# Swapping side chains on a minibinder for an IS3/IS911 family transposase

The target was a transposase of the IS3/IS911 family, or possibly one domain of it. The site lay mostly on helices, where exposed aliphatic and aromatic side chains sat among charged and polar ones.

Target sequence: MKKQIKHYSAEEKAKVAIEALKGELTIAQISSKYGVHANQIYRWKQEAIEGMIYGFKSKAKVKDNSEEDLIKSLYEQIGQLTVERDWLKKKSKLFGIGT

The starting design was a helical minibinder of 94 residues: SMSPEEEEAYYQFLSIAAEVILQKLISIAEDVLETGVELTDAKIEEIANDAAEAVVERTKRRLKEAGLPHMDPEELAPKFRRYARLFLRQIRAN

Computed backbone of the complex, before any changes:
């Protein structure tokens, strides 16, 4: 029997963190919209910020351009998730799946 | 070499800058996708330069509000411009 594992994918965490970073909704509104506890929203927002900070600070542990590689990875991850969200939304309209 | 107070202030500086940068990247992605603007190399350079100026200005305001007016986020502008260009090229490729 397959077990339902309560894990949030990187994409789900990123969507919630992006919503919190935009500041258009309160934490309570985001919690209600995504069904995620407020403490988790705060944590994921902070994880995104800490990842960016790590990219600015962490030069000594890795090769000569590793800080740039981390920042690049974070930017690509944010851009990928934002683009994929809107692409899927456009795809749904084009194929009429939403009705 | 840095005192604990200097390390904490620098972390707060980076935290503020990181949040502003992330907010700006999100705003850029949404604006590009909503308007459907063609992302030529010239347009990418224009957006990246304008975004870097906005990020520096917004970060300066946030630093002043946080009691850190002596810190200058201009040092982050070149890295931000470079990654904004990479980000926009990724959007264009998709």
């Amino acid at each position: 029997m397959k077990k339902q594992i309560k894990h949030y994918s990187a994409e789900e965490k990123a969507k919630v963190a992006i919503e919190a970073l935009k500041g258009e909704l309160t934490i309570a509104q985001i919690s209600s919209k995504y069904g995620v506890h407020a403490n988790q929203i705060y944590r994921w927002k902070q994880e995104a910020i800490e990842g960016m900070i790590y990219g600015f600070k962490s030069k000594a542990k890795v090769k000569d351009n590793s800080e740039e590689d981390l920042i690049k990875s974070l930017y690509e991850q944010i851009g990928q998730l934002t683009v994929e969200r809107d692409w899927l939304k456009k795809k749904s309209k084009l194929f009429g799946i939403g009705t | 070499s840095m005192s604990p107070e200097e390390e904490e202030a620098y972390y707060q500086f980076l935290s503020i800058a990181a949040e502003v940068i992330l907010q700006k990247l999100i705003s850029i992605a949404e604006d590009v996708l909503e308007t459907g603007v063609e992302l030529t190399d010239a347009k990418i350079e224009e957006i990246a330069n304008d975004a870097a100026e906005a990020v520096v200005e917004r970060t300066k305001r946030r630093l002043k509000e946080a009691g850190l007016p002596h810190m200058d986020p201009e040092e982050l502008a070149p890295k931000f411009r470079r990654y904004a260009r990479l980000f926009l090229r990724q959007i264009r490729a998709n």

All the structures and binding effects here, however plausible, were computed rather than measured.

At the outset, binder helix 1 laid L14, A18, I21, L22 and I26 across a hydrophobic surface that included target L21, I49, M52, I53 and F56. Binder E19 and E30 formed salt bridges with target K45 and K22, respectively, while helix 3 met target F56, I71, Y75 and I78. Each variant was built from, and compared with, the best design so far, called the current lead.

## 1. Position 83

Swapping Y to V at position 83 was predicted to impair binding. The tyrosine had reached from helix 3 to target I71, and with valine the binder could no longer be placed reliably on the target. Valine is short, branches at its beta carbon and is a mediocre helix former, so lost reach or a less stable helix could be responsible. The starting design remained the current lead.

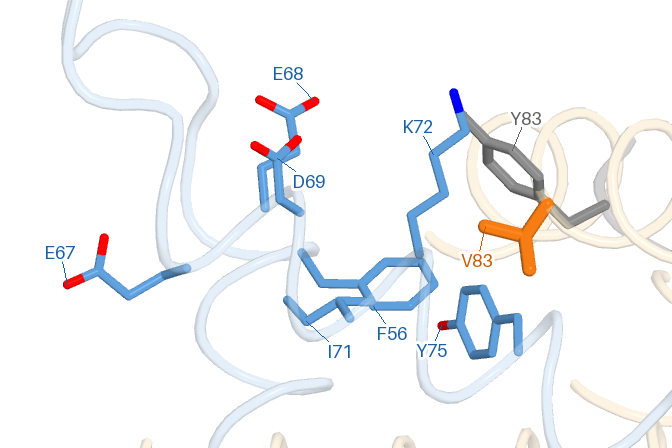
Y to V at binder position 83, with the old side chain in gray, the new one in orange, and target residues including F56, I71 and Y75 in blue. Here and below, any dashes link polar atoms that lie close in one sampled model; the description keeps to bonds found in a majority of the models.

## 2. Positions 14 and 25

With L to K at position 14 and L to F at position 25, predicted binding was severely impaired. On helix 1, L14 had rested against target I53 and K57, while L25 only grazed target Y75. The variant had no dependable docking to inspect. Lysine would bring a positive charge beside target K57 and phenylalanine might crowd its neighbours, but the two effects could not be separated. Neither swap was kept.

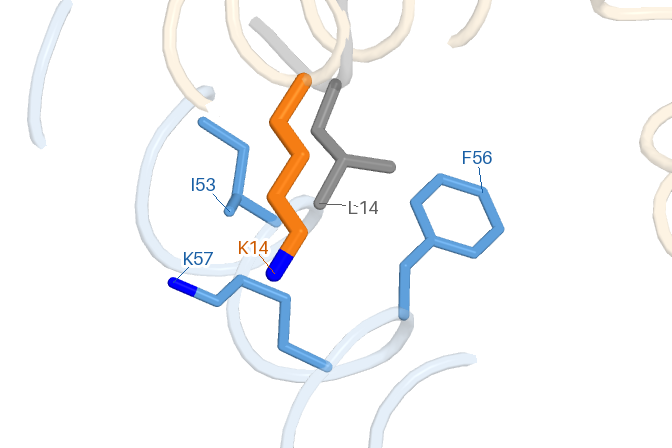
L to K at position 14, overlaid on the earlier pose beside target I53, F56 and K57.

## 3. Position 87

Changing F to L at position 87 yielded a binder predicted to be tighter. The phenylalanine on helix 3 had touched target Y75 and I78, and leucine kept only I78. The binder also shifted, bringing its L33 against target R85 and its I91 against target T82, while its Y83 left target I71. The smaller side chain may have let the helices settle more comfortably together. This variant became the current lead.

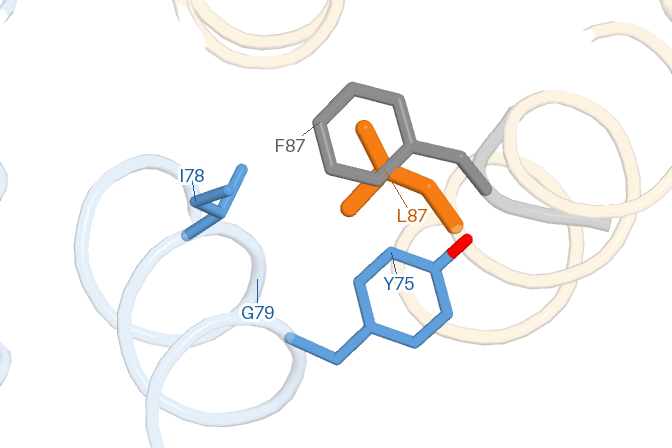
F to L at position 87, with target Y75, I78 and G79.

## 4. Positions 29, 33 and 76

Together, A to L at position 29, L to A at position 33 and L to Q at position 76 greatly weakened computed binding. On helix 1, A29 had sat at the fringe of target I78 and T82, and L33 had lain against target T82, R85 and D86. On helix 3, L76 had covered part of target F56.

No convincing complex emerged. Crowding at 29, lost surface at 33 and a polar amide beside the target's aromatic ring are all plausible causes. The current lead stood.

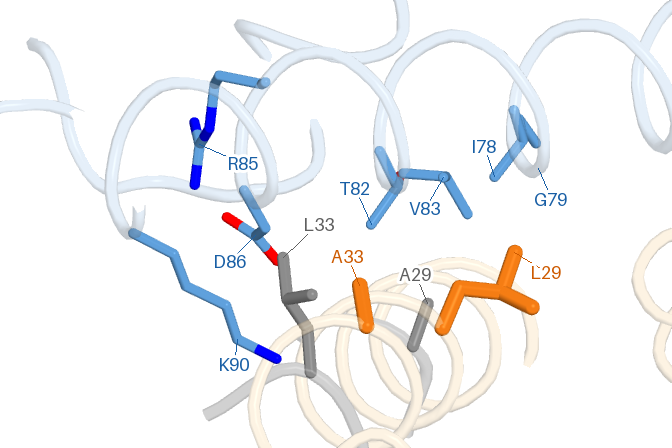
L to A at position 33 and A to L at position 29, near target I78, T82, R85 and D86.

## 5. Positions 83 and 90

Under Y to M at position 83 and Q to R at position 90, modelled binding was impaired. In the current lead, Y83 nestled among target M52, F56 and Y75, whereas methionine met F56 and I71. Further along helix 3, arginine leaned on target Y75, which glutamine had only brushed.

Binder E30 gained packing against target K22, but binder I21 lost target M52 and binder L33 lost target R85 and D86. Those helix 1 losses may have outweighed the gains, and both swaps were dropped.

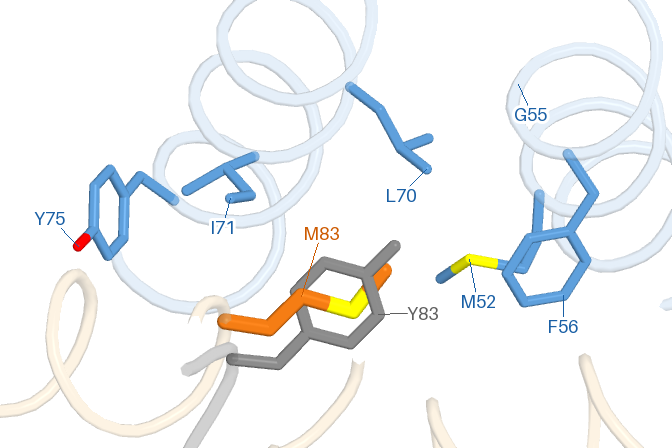
Y to M at position 83, among target M52, F56, I71 and Y75.

## 6. Positions 22, 30 and 87

Combining L to V at position 22, E to W at position 30 and L to I at position 87 gave a much looser binder in the prediction. Binder L22 had sat among target L21, A48, I49 and M52, and binder L87 against target I78. Binder E30 had paired with target K22 and R85, although it was also near the like charge of target E24.

The variant's position on the target was uncertain. Shortening a well-surrounded leucine and removing salt bridges both look costly, and the altered branching at 87 may have contributed. None was carried forward.

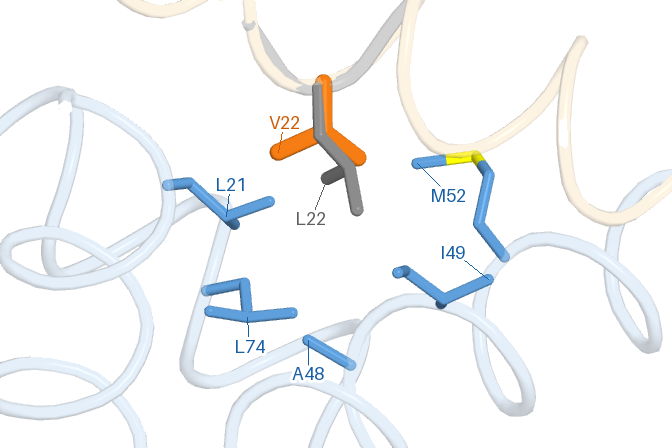
L to V at position 22, overlaid on the earlier pose with target L21, A48, I49 and M52.

## 7. Positions 25 and 91

Swapping L to A at position 25 and I to L at position 91 did serious harm to predicted binding. L25 on helix 1 had contacted target Y75, and I91 on helix 3 had contacted target T82. With no trustworthy arrangement for the variant, one can only infer that alanine was too short to support the tyrosine ring, or that leucine's shape suited position 91 less well. The current lead was unchanged.

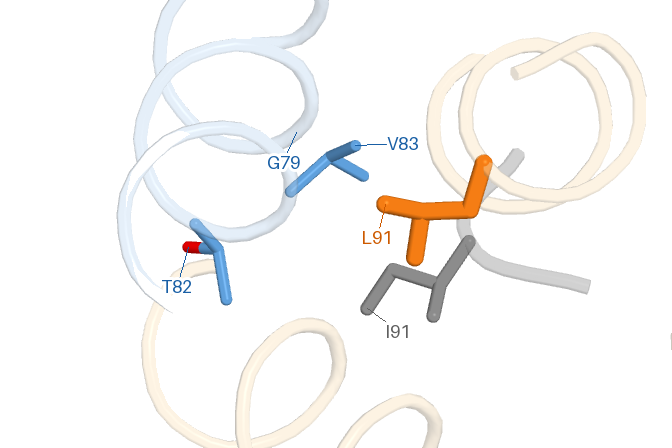
I to L at position 91, beside target G79, T82 and V83.

## 8. Positions 15, 21 and 33

With S to Y at position 15, I to F at position 21 and L to F at position 33, predicted binding improved. All three lie on helix 1. Serine had scarcely reached target I49 and I53, but tyrosine lay across both and against target Q46, to which it also hydrogen bonded. Binder F21 kept target F56 while giving up M52, and binder F33 met target Y75, G79 and T82 in place of T82, R85 and D86.

Elsewhere, binder A17 met target F56, and binder K79 and R82 formed salt bridges with target E67. Binder L87 and I91 lost their contacts with target I78 and T82. Broader aromatic coverage is a reasonable explanation, though no single swap can take the credit. All three entered the current lead.

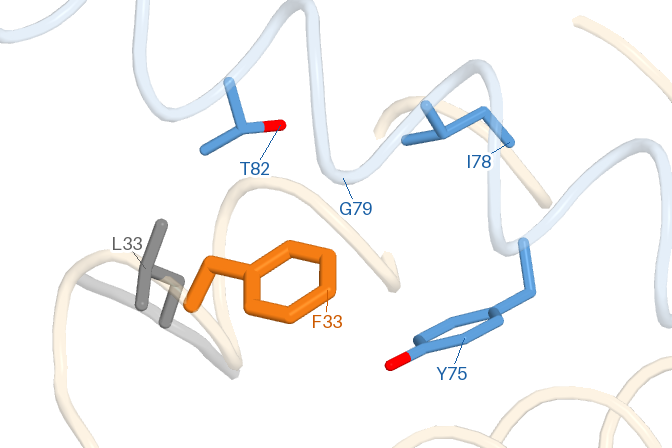
L to F at position 33, with the old binder overlaid on the new pose near target Y75, I78, G79 and T82.

## 9. Positions 15, 17 and 83

Applying Y to W at position 15, A to I at position 17 and Y to W at position 83 yielded a binder expected to be far looser. Binder W15 kept the tyrosine's packing partners and added target E50, but lost the hydrogen bond to target Q46. Binder I17 touched target F56 as alanine had, and binder W83 retained target M52 and I71 while losing F56 and E67.

Hydrogen bonds from binder Y11 to target E50 and from binder K79 to the backbone of target G55 also disappeared. The added bulk may have disturbed these polar contacts, and the variant was set aside.

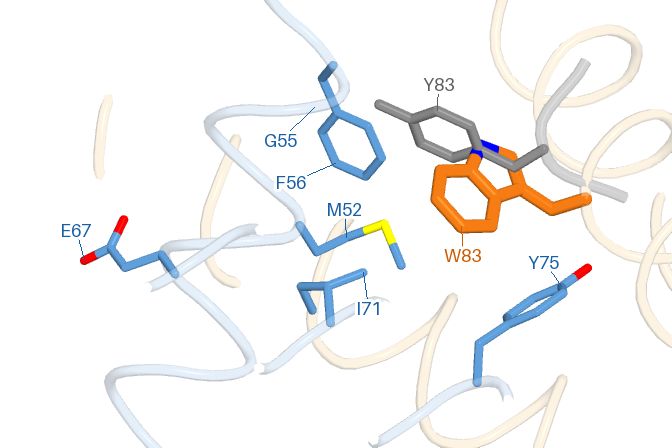
Y to W at position 83, with target M52, F56, E67 and I71.

## 10. Positions 29 and 86

The pair A to G at position 29 and L to S at position 86 was predicted to improve binding. Binder A29 had touched target I78, and binder L86 on helix 3 had touched target E68 and I71. Their smaller replacements only skimmed target T82 and Y75, respectively.

Binder Y83 gained target Y75 and lost E67, while binder F33 and L87 lost target G79 and Y75, respectively. The contacts, mostly losses, do not readily explain the result. Both swaps were carried into the current lead.

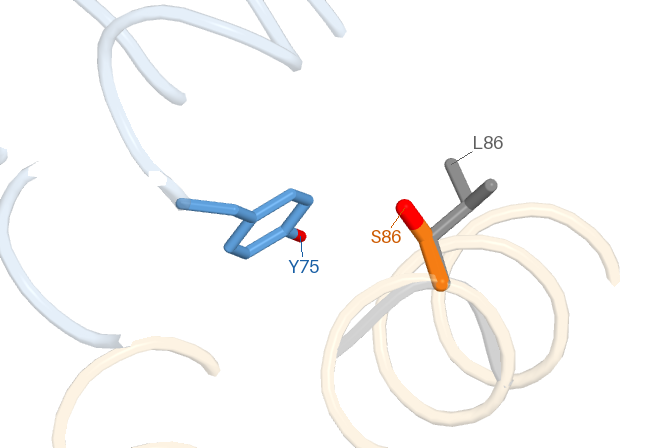
L to S at position 86, with the old binder overlaid on the new pose beside target Y75.

## 11. Positions 12, 15 and 71

Under Q to R at position 12, Y to R at position 15 and M to V at position 71, computed binding was weakened. Binder positions 12, on helix 1, and 71, in a loop, made no persistent target contact before or after. Binder R15 still hydrogen bonded to target Q46, touched I53 and added a salt bridge with E50, but no longer lay against Q46 or I49. This suggests that a charge pair was a poor trade for the ring's packing, although the other swaps could have acted indirectly. The current lead was retained.

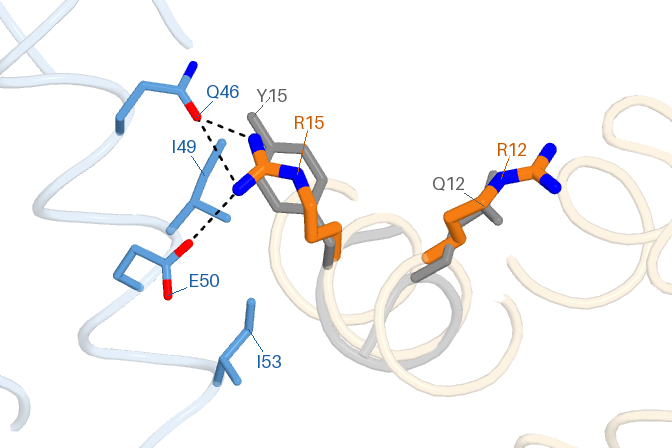
Y to R at position 15 and Q to R at position 12, with target Q46, I49, E50 and I53.

## 12. Position 65

Changing E to A at position 65 gave a binder predicted to be about equivalent to the current lead. This position is on helix 2, and neither side chain engaged the target steadily, which presumably explains the tolerance. The swap was not adopted.

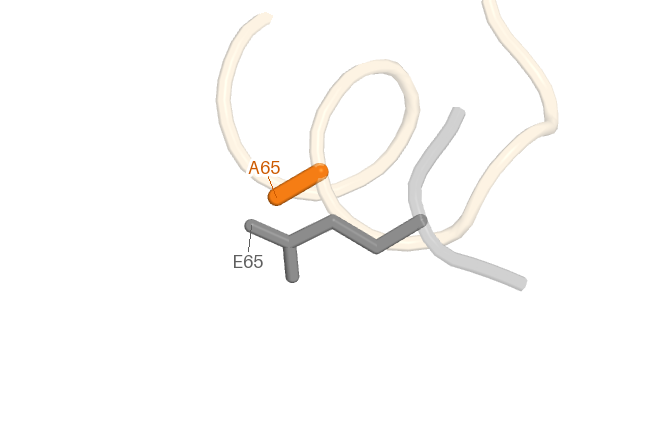
E to A at position 65, with no target residue near enough to be drawn.

## 13. Positions 14 and 83

Swapping L to T at position 14 and Y to F at position 83 impaired modelled binding. Leucine had spanned target I53, F56 and K57, whereas threonine reached only I53. Binder F83 kept target M52 and F56 and added G55, but lost its packing with I71 and Y75, although its backbone hydrogen bonded to the latter.

Binder E34 gained a salt bridge with target K89, while binder Y11 left target I53 and binder K79 lost its hydrogen bond to target G55. Thinner hydrophobic coverage seems a likely cause, and neither swap was kept.

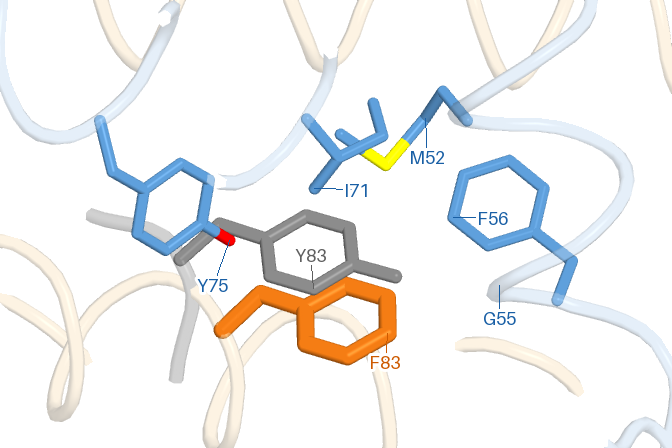
Y to F at position 83, among target M52, G55, F56, I71 and Y75.

## 14. Positions 15 and 79

With Y to V at position 15 and K to Y at position 79, predicted binding fell sharply. Valine held on to target I53 alone, giving up Q46 and I49. On helix 3, K79 had lain along target F56 and hydrogen bonded to the backbone of G55 and F56, but tyrosine made only glancing contact with target F56 and K59. Lysine's flexible chain and ammonium tip suit exposed carbonyls in a way that a rigid ring may not. Either loss could have mattered, and the current lead stayed.

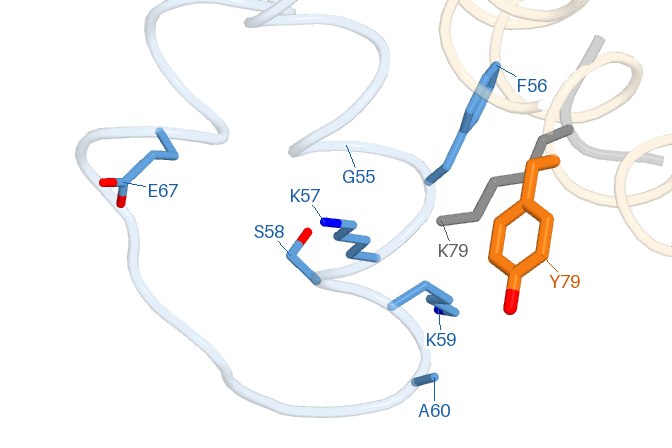
K to Y at position 79, near target G55, F56, S58 and K59.

## 15. Positions 80 and 83

Introducing F to M at position 80 and Y to K at position 83 yielded a tighter binder in the model. On helix 3, F80 had made no lasting target contact, but methionine reached target F56. Binder K83 gave up the tyrosine's packing with target I71 and Y75, yet ran along M52, G55 and F56 and formed a salt bridge with E67. Its backbone also hydrogen bonded to target Y75.

Binder L87 and Q90 closed on target Y75, while binder A17 lost target F56 and binder K79 lost its bond to target G55. Lysine plausibly served both the greasy surface and the nearby acid, though its effect was not separated from methionine's. This variant became the current lead.

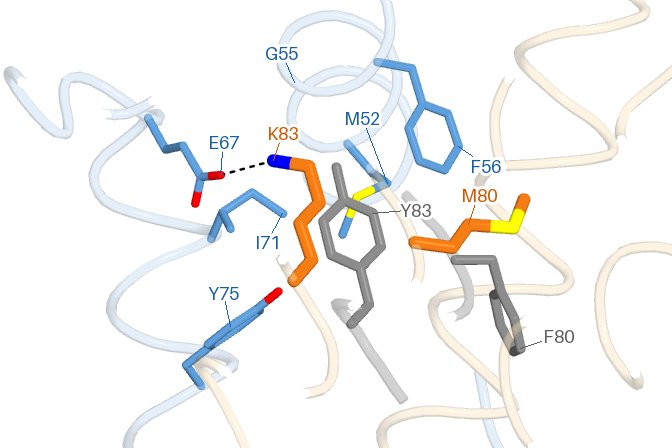
Y to K at position 83 and F to M at position 80, with target M52, G55, F56, E67 and Y75.

## 16. Positions 14, 21 and 30

Together, L to F at position 14, F to Y at position 21 and E to D at position 30 were predicted to impair binding severely. Binder L14 had met target I53 and K57, binder F21 had met target M52 and F56, and binder E30 had paired with target K22. The variant found no well-defined binding mode. Each swap looks conservative, but the first adds bulk, the second might bury a hydroxyl, and the third shortens the acid's reach. All were discarded.

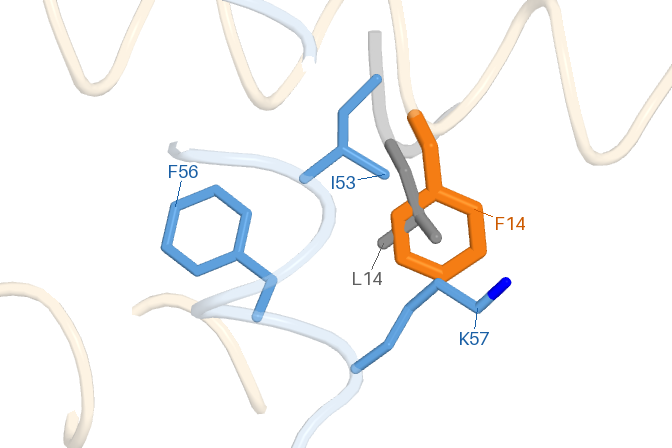
L to F at position 14, overlaid on the earlier pose beside target I53, F56 and K57.

## 17. Positions 34, 87 and 91

Combining E to R at position 34, L to M at position 87 and I to T at position 91 produced a binder with about the same predicted strength. On helix 1, E34 had only just reached target K90, and arginine found no regular partner. Methionine preserved leucine's contacts with target Y75 and I78, while threonine lost isoleucine's contact with target G79. Binder K83 and Q90 also lost their interactions with target Y75. This edge of the interface seemed fairly forgiving, but the current lead was kept.

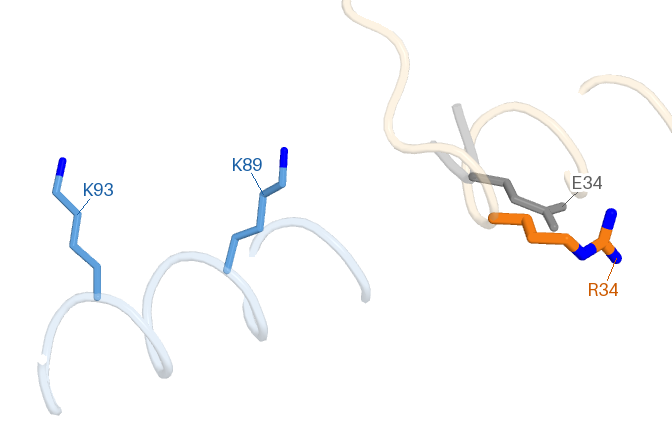
E to R at position 34, with target K89 and K93.

## The best design and what the target wants

The best design was variant 15, predicted to bind far better than the start. It carried Y15, F21, G29, F33, M80, K83, S86 and L87 as its changed residues.

Final sequence: SMSPEEEEAYYQFLYIAAEVFLQKLISIGEDVFETGVELTDAKIEEIANDAAEAVVERTKRRLKEAGLPHMDPEELAPKMRRKARSLLRQIRAN

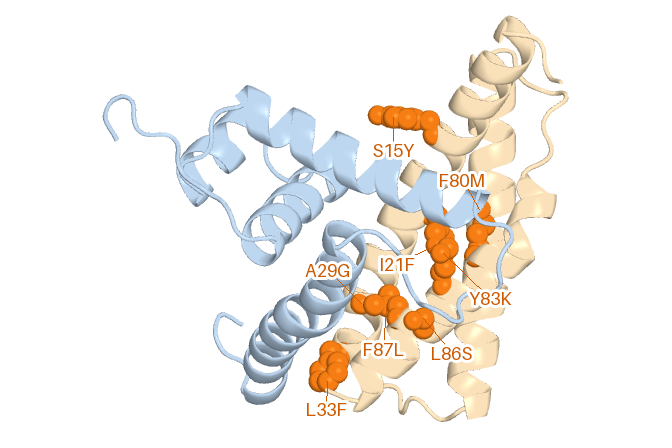
The final complex, with the target in pale blue, the binder in pale orange and the side chains that differ from the start as orange spheres.

The predictions favor a continuous hydrophobic face on binder helix 1, with L14, A18, F21, L22 and I26 covering the target surface around L21, I49, M52, I53 and F56, and binder L25 supporting target Y75. Polar contacts border that face: binder Y11 and Y15 hydrogen bond to target E50 and Q46, and binder E19 and E30 pair with target K45 and K22. Tyrosine at 15 supplies both a ring and a hydrogen bond.

On helix 3, they favor L76, K79, M80 and K83 gathered around target F56, with the lysines also reaching the target's backbone and E67. Binder position 83 seems to want length with a polar tip, and position 87 preferred leucine to phenylalanine beside target I78. Small residues at binder positions 29 and 86 were favored as a pair.

The predictions argue against shortening binder L22, L25 or E30, replacing L14, Y15 or K79, making position 76 polar, or putting valine or tryptophan at 83. Apart from valine at 83, these warnings come from combined swaps, so they mark likely risks rather than isolated effects.